# Fitting a nanobody to a surface of mixed chemistry

How do you cover exposed hydrophobic side chains when they sit among charged ones? Burying a greasy surface releases water and generally pays, but burying a carboxylate without a partner is costly. That is the problem posed by our target, a bacterial polymerase beta nucleotidyltransferase domain-containing protein.

Target sequence: MTRQNIKQIAERYKLALIGNNIPVNAIYLFGSYAKGSPRPGSDIDFCVVSNIFGKDDFKEMVIINQIAKRVAPEIEAFPIAEKELKNRSNPFIKEALRTGERLL

Starting nanobody (VHH): QVQLQESGGGLVQAGGSLRLSCAASAALSDIDVMGWYRQAPGKERAAAAAARRRGGAGAADSVKGRFTISRDNAKNTVYLQMNSLKPEDTAVYYCAAFVDVDDPALYWGQGTQVTVSS

Modelled complex:
């Protein structure tokens, strides 16, 4: 899986999110693909930044991954509220963004 | 269909700790999202914490740094570790599960009461 292929998947995913009324401020790649150490069967880990996130983590995780599976089954997505992008108080988000790369 | 059973609720003094358990009838590796909701007296049920099957967890602003969700796949059990409890944490706590896109229903436990006295 090349970085250009991953970016094309992210573009399709952004369009699918928008088509489901989820505005997208940014998509970050993290995990093994961002670190350059993917193995066969590795997920493509995306953080999705939106101004509508931060209300209900459970439901937000559910809906964005339902949409992800329609785009590519390899996508594992994590929702990030815009305020969390600045604050980065969540240790998982802090590490994912520190080691990750903005694709869109 | 998934059955969820909570345990570990009770009465605790402010500043104390409690660990809630949620046993699932299905393998946790088959459940995409597990979480905890709570409903305080006179309030709507609200999300407290949630975790993805393969990592990544979030918590509501009101409980960040105090509550931690975790999974034990060997026991098919999700935990909510609650530290530094406050009287406003008094609520019925519900375990919730979303299996996957082929089973879009949300599954709920019966709830367990947590009461935090001042």
């Amino acid at each position: 899986m090349t970085r250009q292929n991953i970016k094309q998947i992210a573009e399709r995913y952004k369009l699918a999110l928008i088509g489901n009324n989820i505005p997208v401020n940014a998509i970050y790649l993290f995990g093994s693909y961002a670190k350059g150490s993917p193995r066969p069967g590795s997920d493509i880990d995306f953080c999705v930044v939106s101004n509508i996130f931060g209300k209900d983590d459970f439901k937000e995780m559910v809906i964005i991954n339902q949409i992800a599976k329609r785009v590519a089954p390899e996508i594992e997505a994590f929702p990030i509220a815009e305020k969390e992008l600045k604050n980065r108080s969540n240790p998982f988000i802090k590490e994912a963004l520190r080691t990750g790369e903005r694709l869109l | 269909q998934v059955q969820l059973q909570e345990s570990g609720g009770g009465l605790v003094q402010a500043g104390g700790s409690l660990r809630l358990s949620c046993a699932a009838s299905a393998a946790l590796s088959d459940i995409d999202v597990m979480g905890w909701y709570r409903q305080a007296p006179g309030k709507e049920r609200a999300a407290a914490a949630a975790a993805r099957r393969r990592g990544g967890a979030g918590a509501a602003d009101s409980v960040k740094g105090r509550f931690t969700i975790s999974r034990d796949n060997a026991k098919n059990t999700v935990y909510l570790q609650m530290n530094s409890l406050k009287p406003e944490d008094t609520a019925v706590y519900y375990c919730a599960a979303f299996v996957d896109v082929d089973d879009p229903a949300l599954y709920w436990g019966q709830g367990t009461q947590v009461t935090v006295s001042s």

Residues are numbered sequentially along each chain, without an antibody numbering scheme. All structures and outcomes here are computed, and none has been measured in an experiment.

In the starting model, the target's helical residues Phe58, Met61 and Val62 meet the binder's Val33, with all three CDR loops and the framework gathered around that Phe58. CDR2 arginines reach the target's Asp43 and Glu76, while the binder's framework residues Asp61 and Lys64 pair with the target's Lys83 and Glu84. A script chooses the changes, each time working from the best design so far.

## R52W

The binder's Arg52, in CDR2, lies against the target's Met61 and forms a salt bridge with Glu76. The predicted verdict on R52W is greatly reduced binding. No reliable complex emerges, so we can only infer that a rigid indole fits poorly where a flexible chain lay. We keep the starting design.

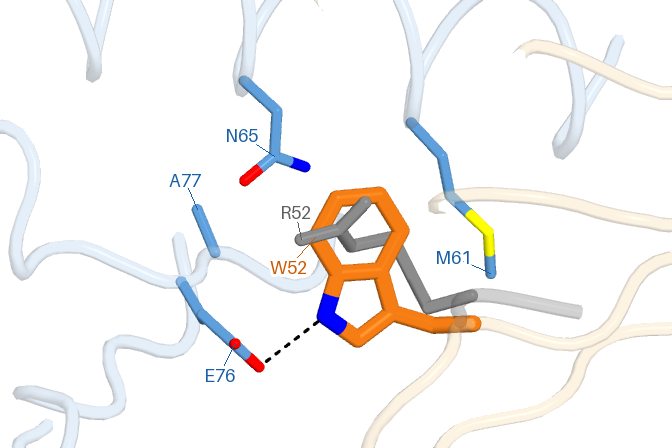
R52W near the target's Met61, Asn65, Glu76 and Ala77, with the old side chain gray, the new one orange and target residues blue. In every panel, a dashed line is a polar contact in that particular model; a bond that most other predictions lack is treated as absent in the text.

## A50D

The binder's Ala50, also in CDR2, nestles against the target's Asp57, Phe58 and Met61. A50D likely disfavors complex formation, and strongly. The model finds no convincing placement. Aspartate would bring extra bulk and a negative charge to a largely hydrophobic spot beside another carboxylate.

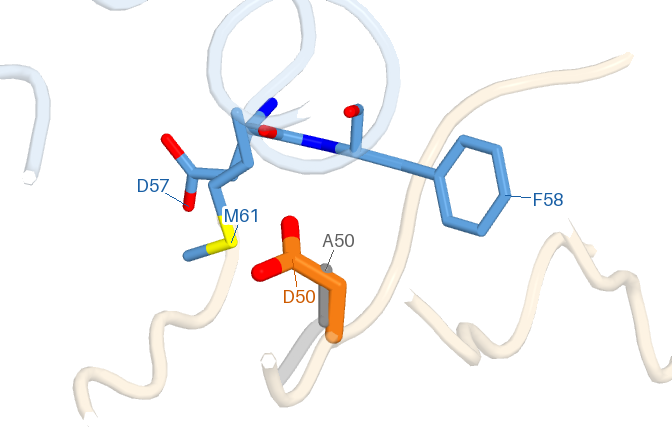
A50D laid onto the earlier pose, with the target's Asp57, Phe58 and Met61.

## G58Y

The binder's Gly58, in CDR2, only grazes the target's Asp57, Met61 and Asn90. In the G58Y variant, the predicted bond with the target is far weaker than in the best design so far. The docking becomes uncertain. Perhaps the ring lacks room, or the loop needs glycine's backbone freedom.

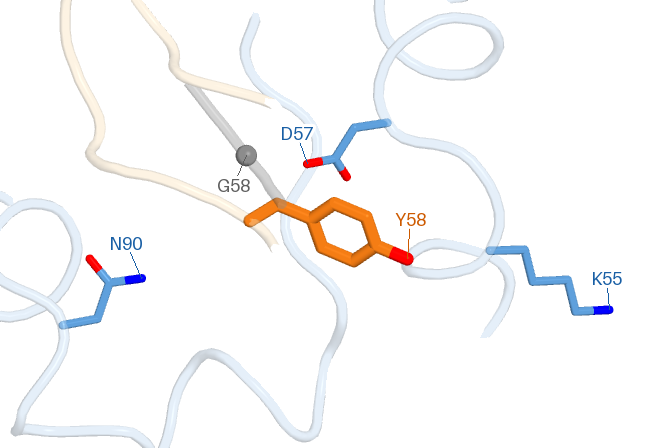
G58Y near the target's Lys55, Asp57 and Asn90.

## F98M

Consider F98M, which replaces a CDR3 ring resting on the target's Phe58, Val62 and Gln66. It tends to worsen predicted binding. Methionine keeps Phe58 and Val62 but loses Gln66. New salt bridges, from the binder's Arg52 and Asp100 to the target's Asp45 and Lys69 respectively, do not rescue it. A broad ring probably covers this helix better than a flexible chain.

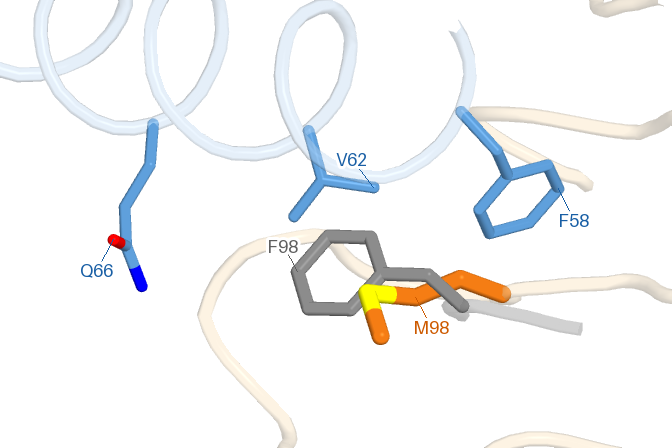
F98M with the target's Phe58, Val62 and Gln66.

## V101A and L106M

In CDR3, Val101 touches the target's Gln66 and Lys69, and Leu106 touches its Phe58. The binder with V101A and L106M should bind much less avidly than the best design so far. No dependable structure results. Losing branched hydrophobic side chains may loosen the loop's fit, though we cannot separate the two changes.

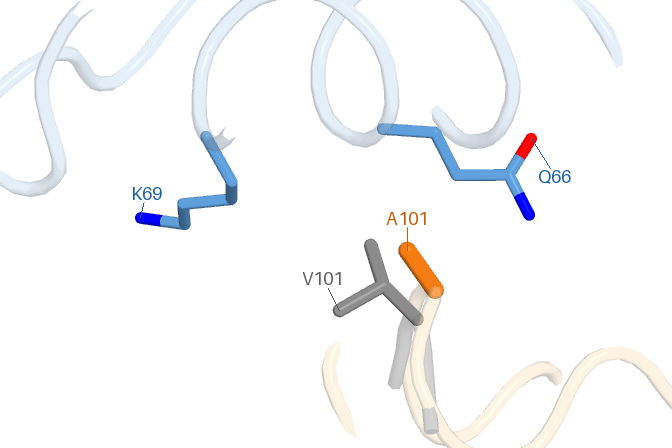
V101A laid onto the earlier pose, with the target's Gln66 and Lys69.

## A57P and A59P

The binder's Ala57 and Ala59, in CDR2, make backbone hydrogen bonds to the target's Asn90 and Asp57, respectively. The computed verdict on A57P with A59P is reduced binding.

The binder shifts. Pro57 just brushes the target's Asp45, and Pro59 settles against its Phe30, Phe78 and Phe92. The binder's Arg52 gains contacts with the target's Asp45 and Glu76, but both backbone bonds and the framework salt bridges disappear. Proline lacks an amide hydrogen and constrains the backbone, which plausibly disturbs the alignment.

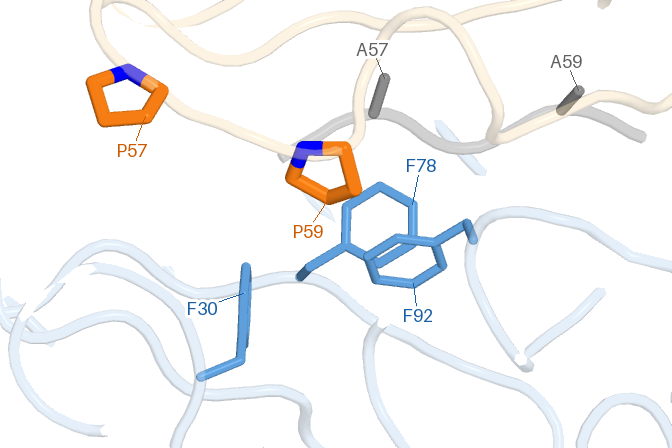
A57P and A59P, with the old binder laid onto the new pose beside the target's Phe30, Phe78 and Phe92.

## A96M

The binder's Ala96, at the base of CDR3, contacts the target's Phe58. A96M likely works strongly against complex formation. The complex cannot be modelled with confidence. Methionine suits an aromatic neighbour chemically, so I suspect it simply takes up space the ring needs.

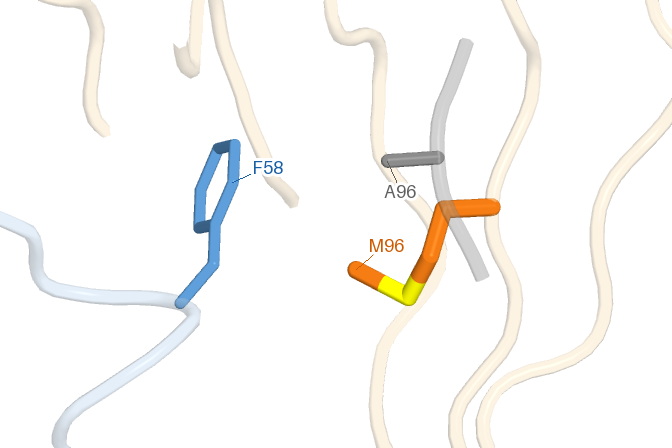
A96M beside the target's Phe58.

## A50N and A96G

Both of these binder alanines touch the target's Phe58, and Ala50 also meets its Asp57 and Met61. In the variant with A50N and A96G, the modelled association is far weaker than in the best design so far. No clear binding mode remains. One change adds polar bulk and the other removes a methyl group, and either could spoil the fit.

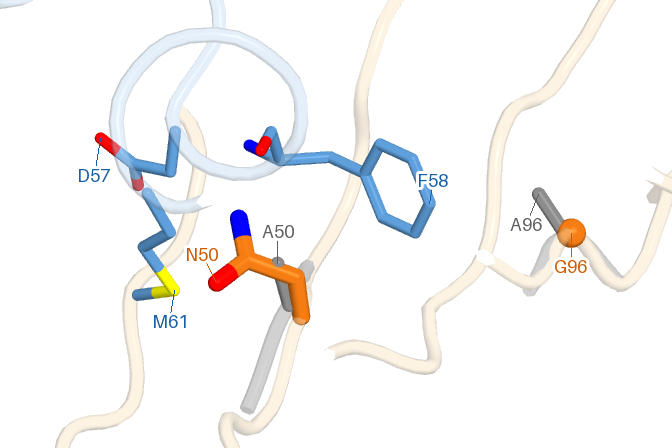
A50N and A96G laid onto the earlier pose, with the target's Asp57, Phe58 and Met61.

## A50L

Consider A50L, which puts a larger hydrophobic group where the binder's alanine meets the target's Asp57, Phe58 and Met61. It tends to worsen predicted binding sharply, leaving the placement unresolved. Charged, polar and hydrophobic replacements have now all fared badly here. All are larger than alanine, which suggests a limit on space.

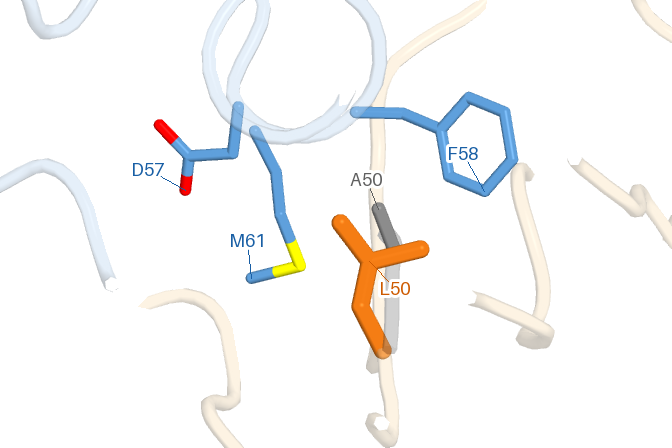
A50L with the target's Asp57, Phe58 and Met61.

## G35P and A51G

Gly35 in CDR1 lightly contacts the target's Phe58, as Ala51 in CDR2 does its Met61. The binder with G35P and A51G is expected to bind far less avidly than the best design so far. No trustworthy arrangement appears. Such faint contacts explain little, and altered backbone preferences may be responsible.

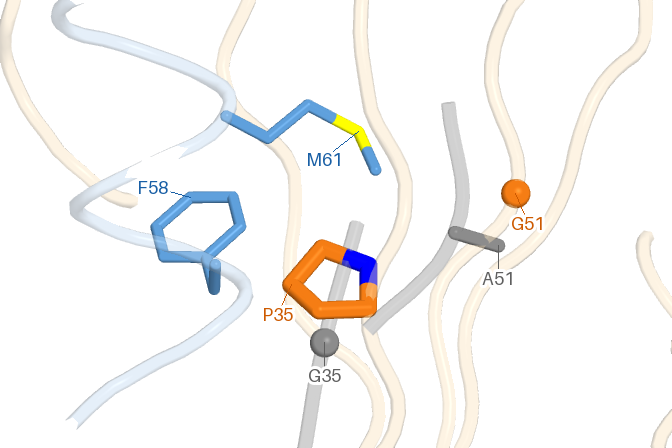
G35P and A51G near the target's Phe58 and Met61.

## A57Y

The binder's Ala57 holds the target's Asn90 through a backbone hydrogen bond. The predicted verdict on A57Y is improved binding.

Tyrosine preserves that bond and lays its ring against the target's Phe92. The binder's Asp61 also ceases to sit close to the target's like-charged Glu84. The likely benefit is added aromatic contact at no cost to the backbone bond. We carry A57Y forward as the best design so far.

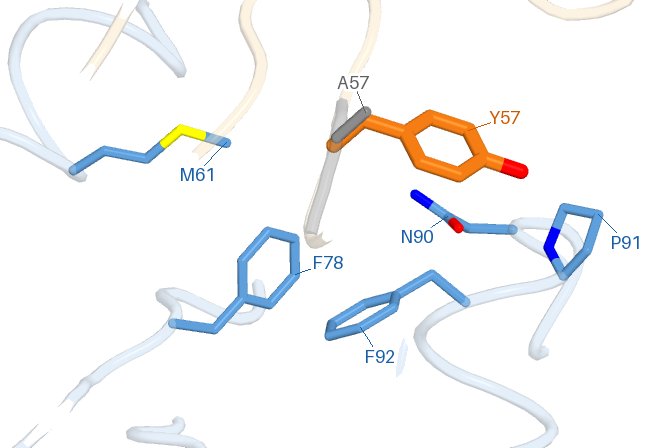
A57Y with the target's Met61, Phe78, Asn90, Pro91 and Phe92.

## G35N and A50G

The binder's Gly35 skims the target's Phe58, while Ala50 contacts that ring, Asp57 and Met61. G35N with A50G likely hinders complex formation severely. The model settles on no credible orientation. Shrinking position 50 does not help in this pairing, though an asparagine crowding the ring could explain the loss as well.

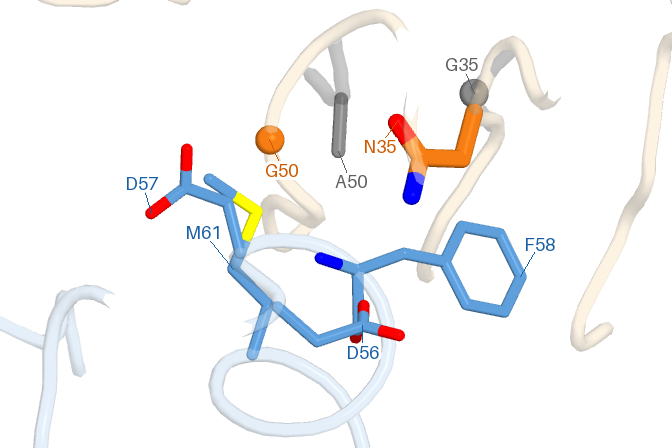
G35N and A50G laid onto the earlier pose, with the target's Asp56, Asp57, Phe58 and Met61.

## R52Y

In the current model, the binder's Arg52 touches the target's Met61, pairs with Glu76, and hydrogen-bonds to Asn65 and the Ala77 backbone. In the R52Y variant, the computed interaction is weaker than in the best design so far. Tyrosine lies against the target's Asn65, Glu76 and Phe78, giving up the polar bonds and Met61. As with tryptophan, a ring seems ill suited here.

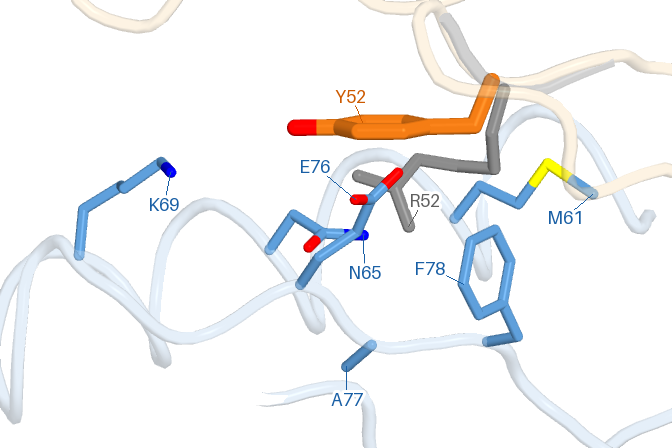
R52Y with the target's Met61, Asn65, Glu76, Ala77 and Phe78.

## A96G and L106Y

Consider A96G with L106Y, which alters two CDR3 residues touching the target's Phe58. The pair tends to worsen predicted binding greatly, and no well-defined complex forms. Both variants containing Gly96 have fared badly, but each carries a second change, and here tyrosine may be too bulky.

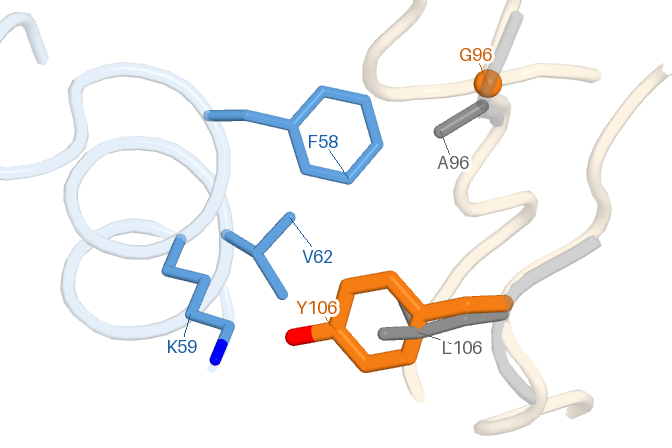
A96G and L106Y near the target's Phe58, Lys59 and Val62.

## D32E and R52T

Asp32 in CDR1 only just reaches the target's Asn65, while Arg52 in CDR2 engages its Met61, Asn65, Glu76 and Ala77. The binder with D32E and R52T should bind much more avidly than the best design so far.

The longer Glu32 rests against the target's Asn65, despite approaching the like-charged Glu76. Thr52 keeps only Met61. The binder's Arg53 adds a salt bridge to the target's Asp43, while Phe98 loses touch with the target's Phe58.

So arginine's polar bonds at position 52 are dispensable in this setting. A compact residue may let its neighbours settle better, but neither change can take the credit alone. Both go forward with A57Y.

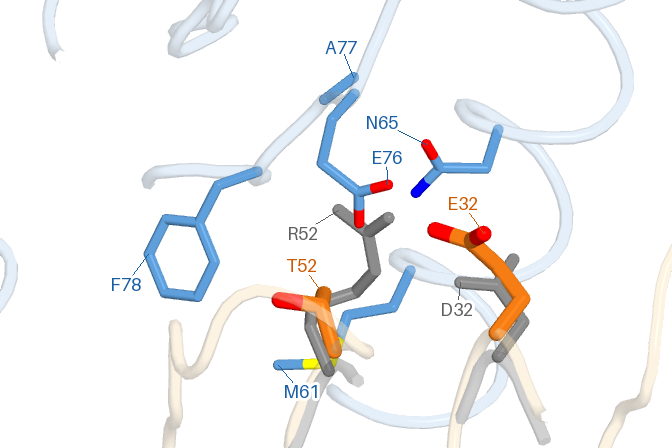
D32E and R52T with the target's Met61, Asn65, Glu76, Ala77 and Phe78.

## G35F

The binder's Gly35 sits at the edge of contact with the target's Phe58. The modelled verdict on G35F is greatly reduced binding, with no reliable docking. This isolated change agrees with the paired proline and asparagine results: a glycine's faint contact may mark a space that the target already fills.

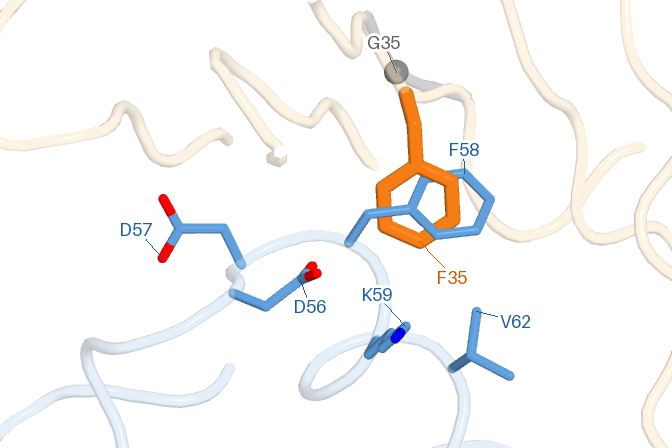
G35F laid onto the earlier pose, with the target's Asp56, Asp57, Phe58, Lys59 and Val62.

## R53T and Y57K

The binder's Arg53 bridges the target's Asp43 and Glu76, and Tyr57 engages its Asn90 and Phe92. R53T with Y57K likely disfavors complex formation by a wide margin.

Thr53 makes no lasting contact, and Lys57 merely brushes the target's Phe78 and Phe92. The binder's Glu32 switches from the target's Asn65 to Lys69, and Thr52 bonds to its Glu76. These gains apparently cannot replace the lost salt bridges, backbone bond and aromatic contact.

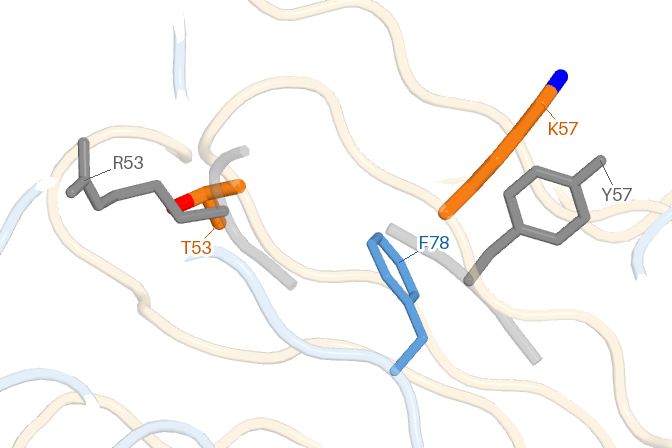
R53T and Y57K, with the old binder laid onto the new pose beside the target's Phe78.

## T52H and G58I

The binder's Thr52 contacts the target's Met61, and Gly58 lies lightly against its Asp57, Met61 and Asn90. In the variant with T52H and G58I, the predicted bond is far weaker than in the best design so far.

His52 hydrogen-bonds to the target's Asn65 and Glu76 and touches Phe78, while Ile58 meets its Asp57, Met61 and Ile93. Yet the binder's Arg53 loses the target's Asp43, and Glu32 again trades Asn65 for Lys69. Added bulk probably displaces better interactions, consistent with earlier results at both positions.

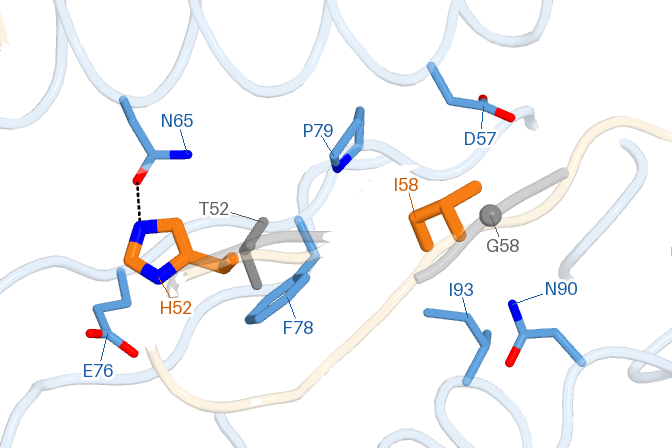
T52H and G58I with the target's Asp57, Asn65, Glu76, Phe78, Asn90 and Ile93.

## A51K and Y57F

Consider A51K with Y57F. The binder's Ala51 grazes the target's Met61, and Tyr57 contacts its Asn90 and Phe92. The pair tends to worsen predicted binding. Lys51 gains no contact, and Phe57 keeps the backbone bond but loses the target's Phe92. Tyrosine's hydroxyl may help position the ring, although the lysine could equally be responsible.

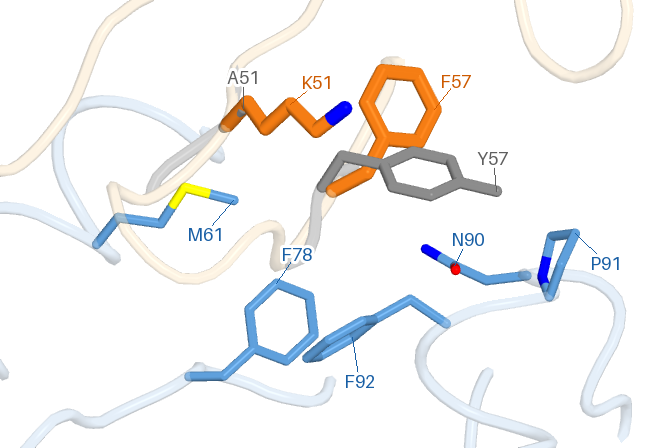
A51K and Y57F with the target's Met61, Phe78, Asn90, Pro91 and Phe92.

## What this target wants

The overall best design combines D32E, R52T and A57Y. Its interface is modelled with confidence, and it is predicted to bind far better than the starting nanobody.

Final sequence: QVQLQESGGGLVQAGGSLRLSCAASAALSDIEVMGWYRQAPGKERAAAAAATRRGGYGAADSVKGRFTISRDNAKNTVYLQMNSLKPEDTAVYYCAAFVDVDDPALYWGQGTQVTVSS

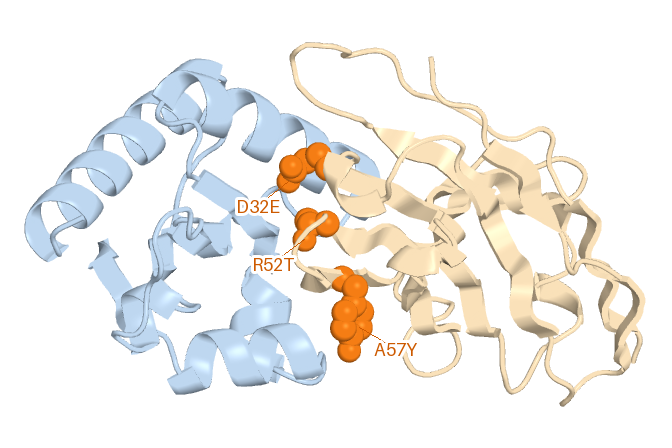
The final complex, with the target pale blue, the binder pale orange and the side chains that differ from the start as orange spheres.

Around the target's Phe58 and Met61, the predictions favor a close fit from small binder residues: Gly35, Ala50 and Ala96, with Gly58 nearby. The binder's Val33, Tyr37, Phe98, Val101 and Leu106 supply hydrophobic cover along that helix, although Val33 and Tyr37 are never varied.

Farther out, they favor tyrosine at binder position 57, against the target's Phe92, and compact Thr52 together with Glu32. They also support retaining the CDR2 backbone bonds and the binder's Arg53 and Arg54, which face the target's acidic Asp43, Asp45 and Glu76. The framework salt bridges to the target's Lys83 and Glu84 persist, though the binder's Asp61 again lies near Glu84.

The predictions argue against enlarging the small residues, putting rings at binder position 52, or placing prolines at 57 and 59 together. Here, added contacts appear to help only when they preserve the fit around them.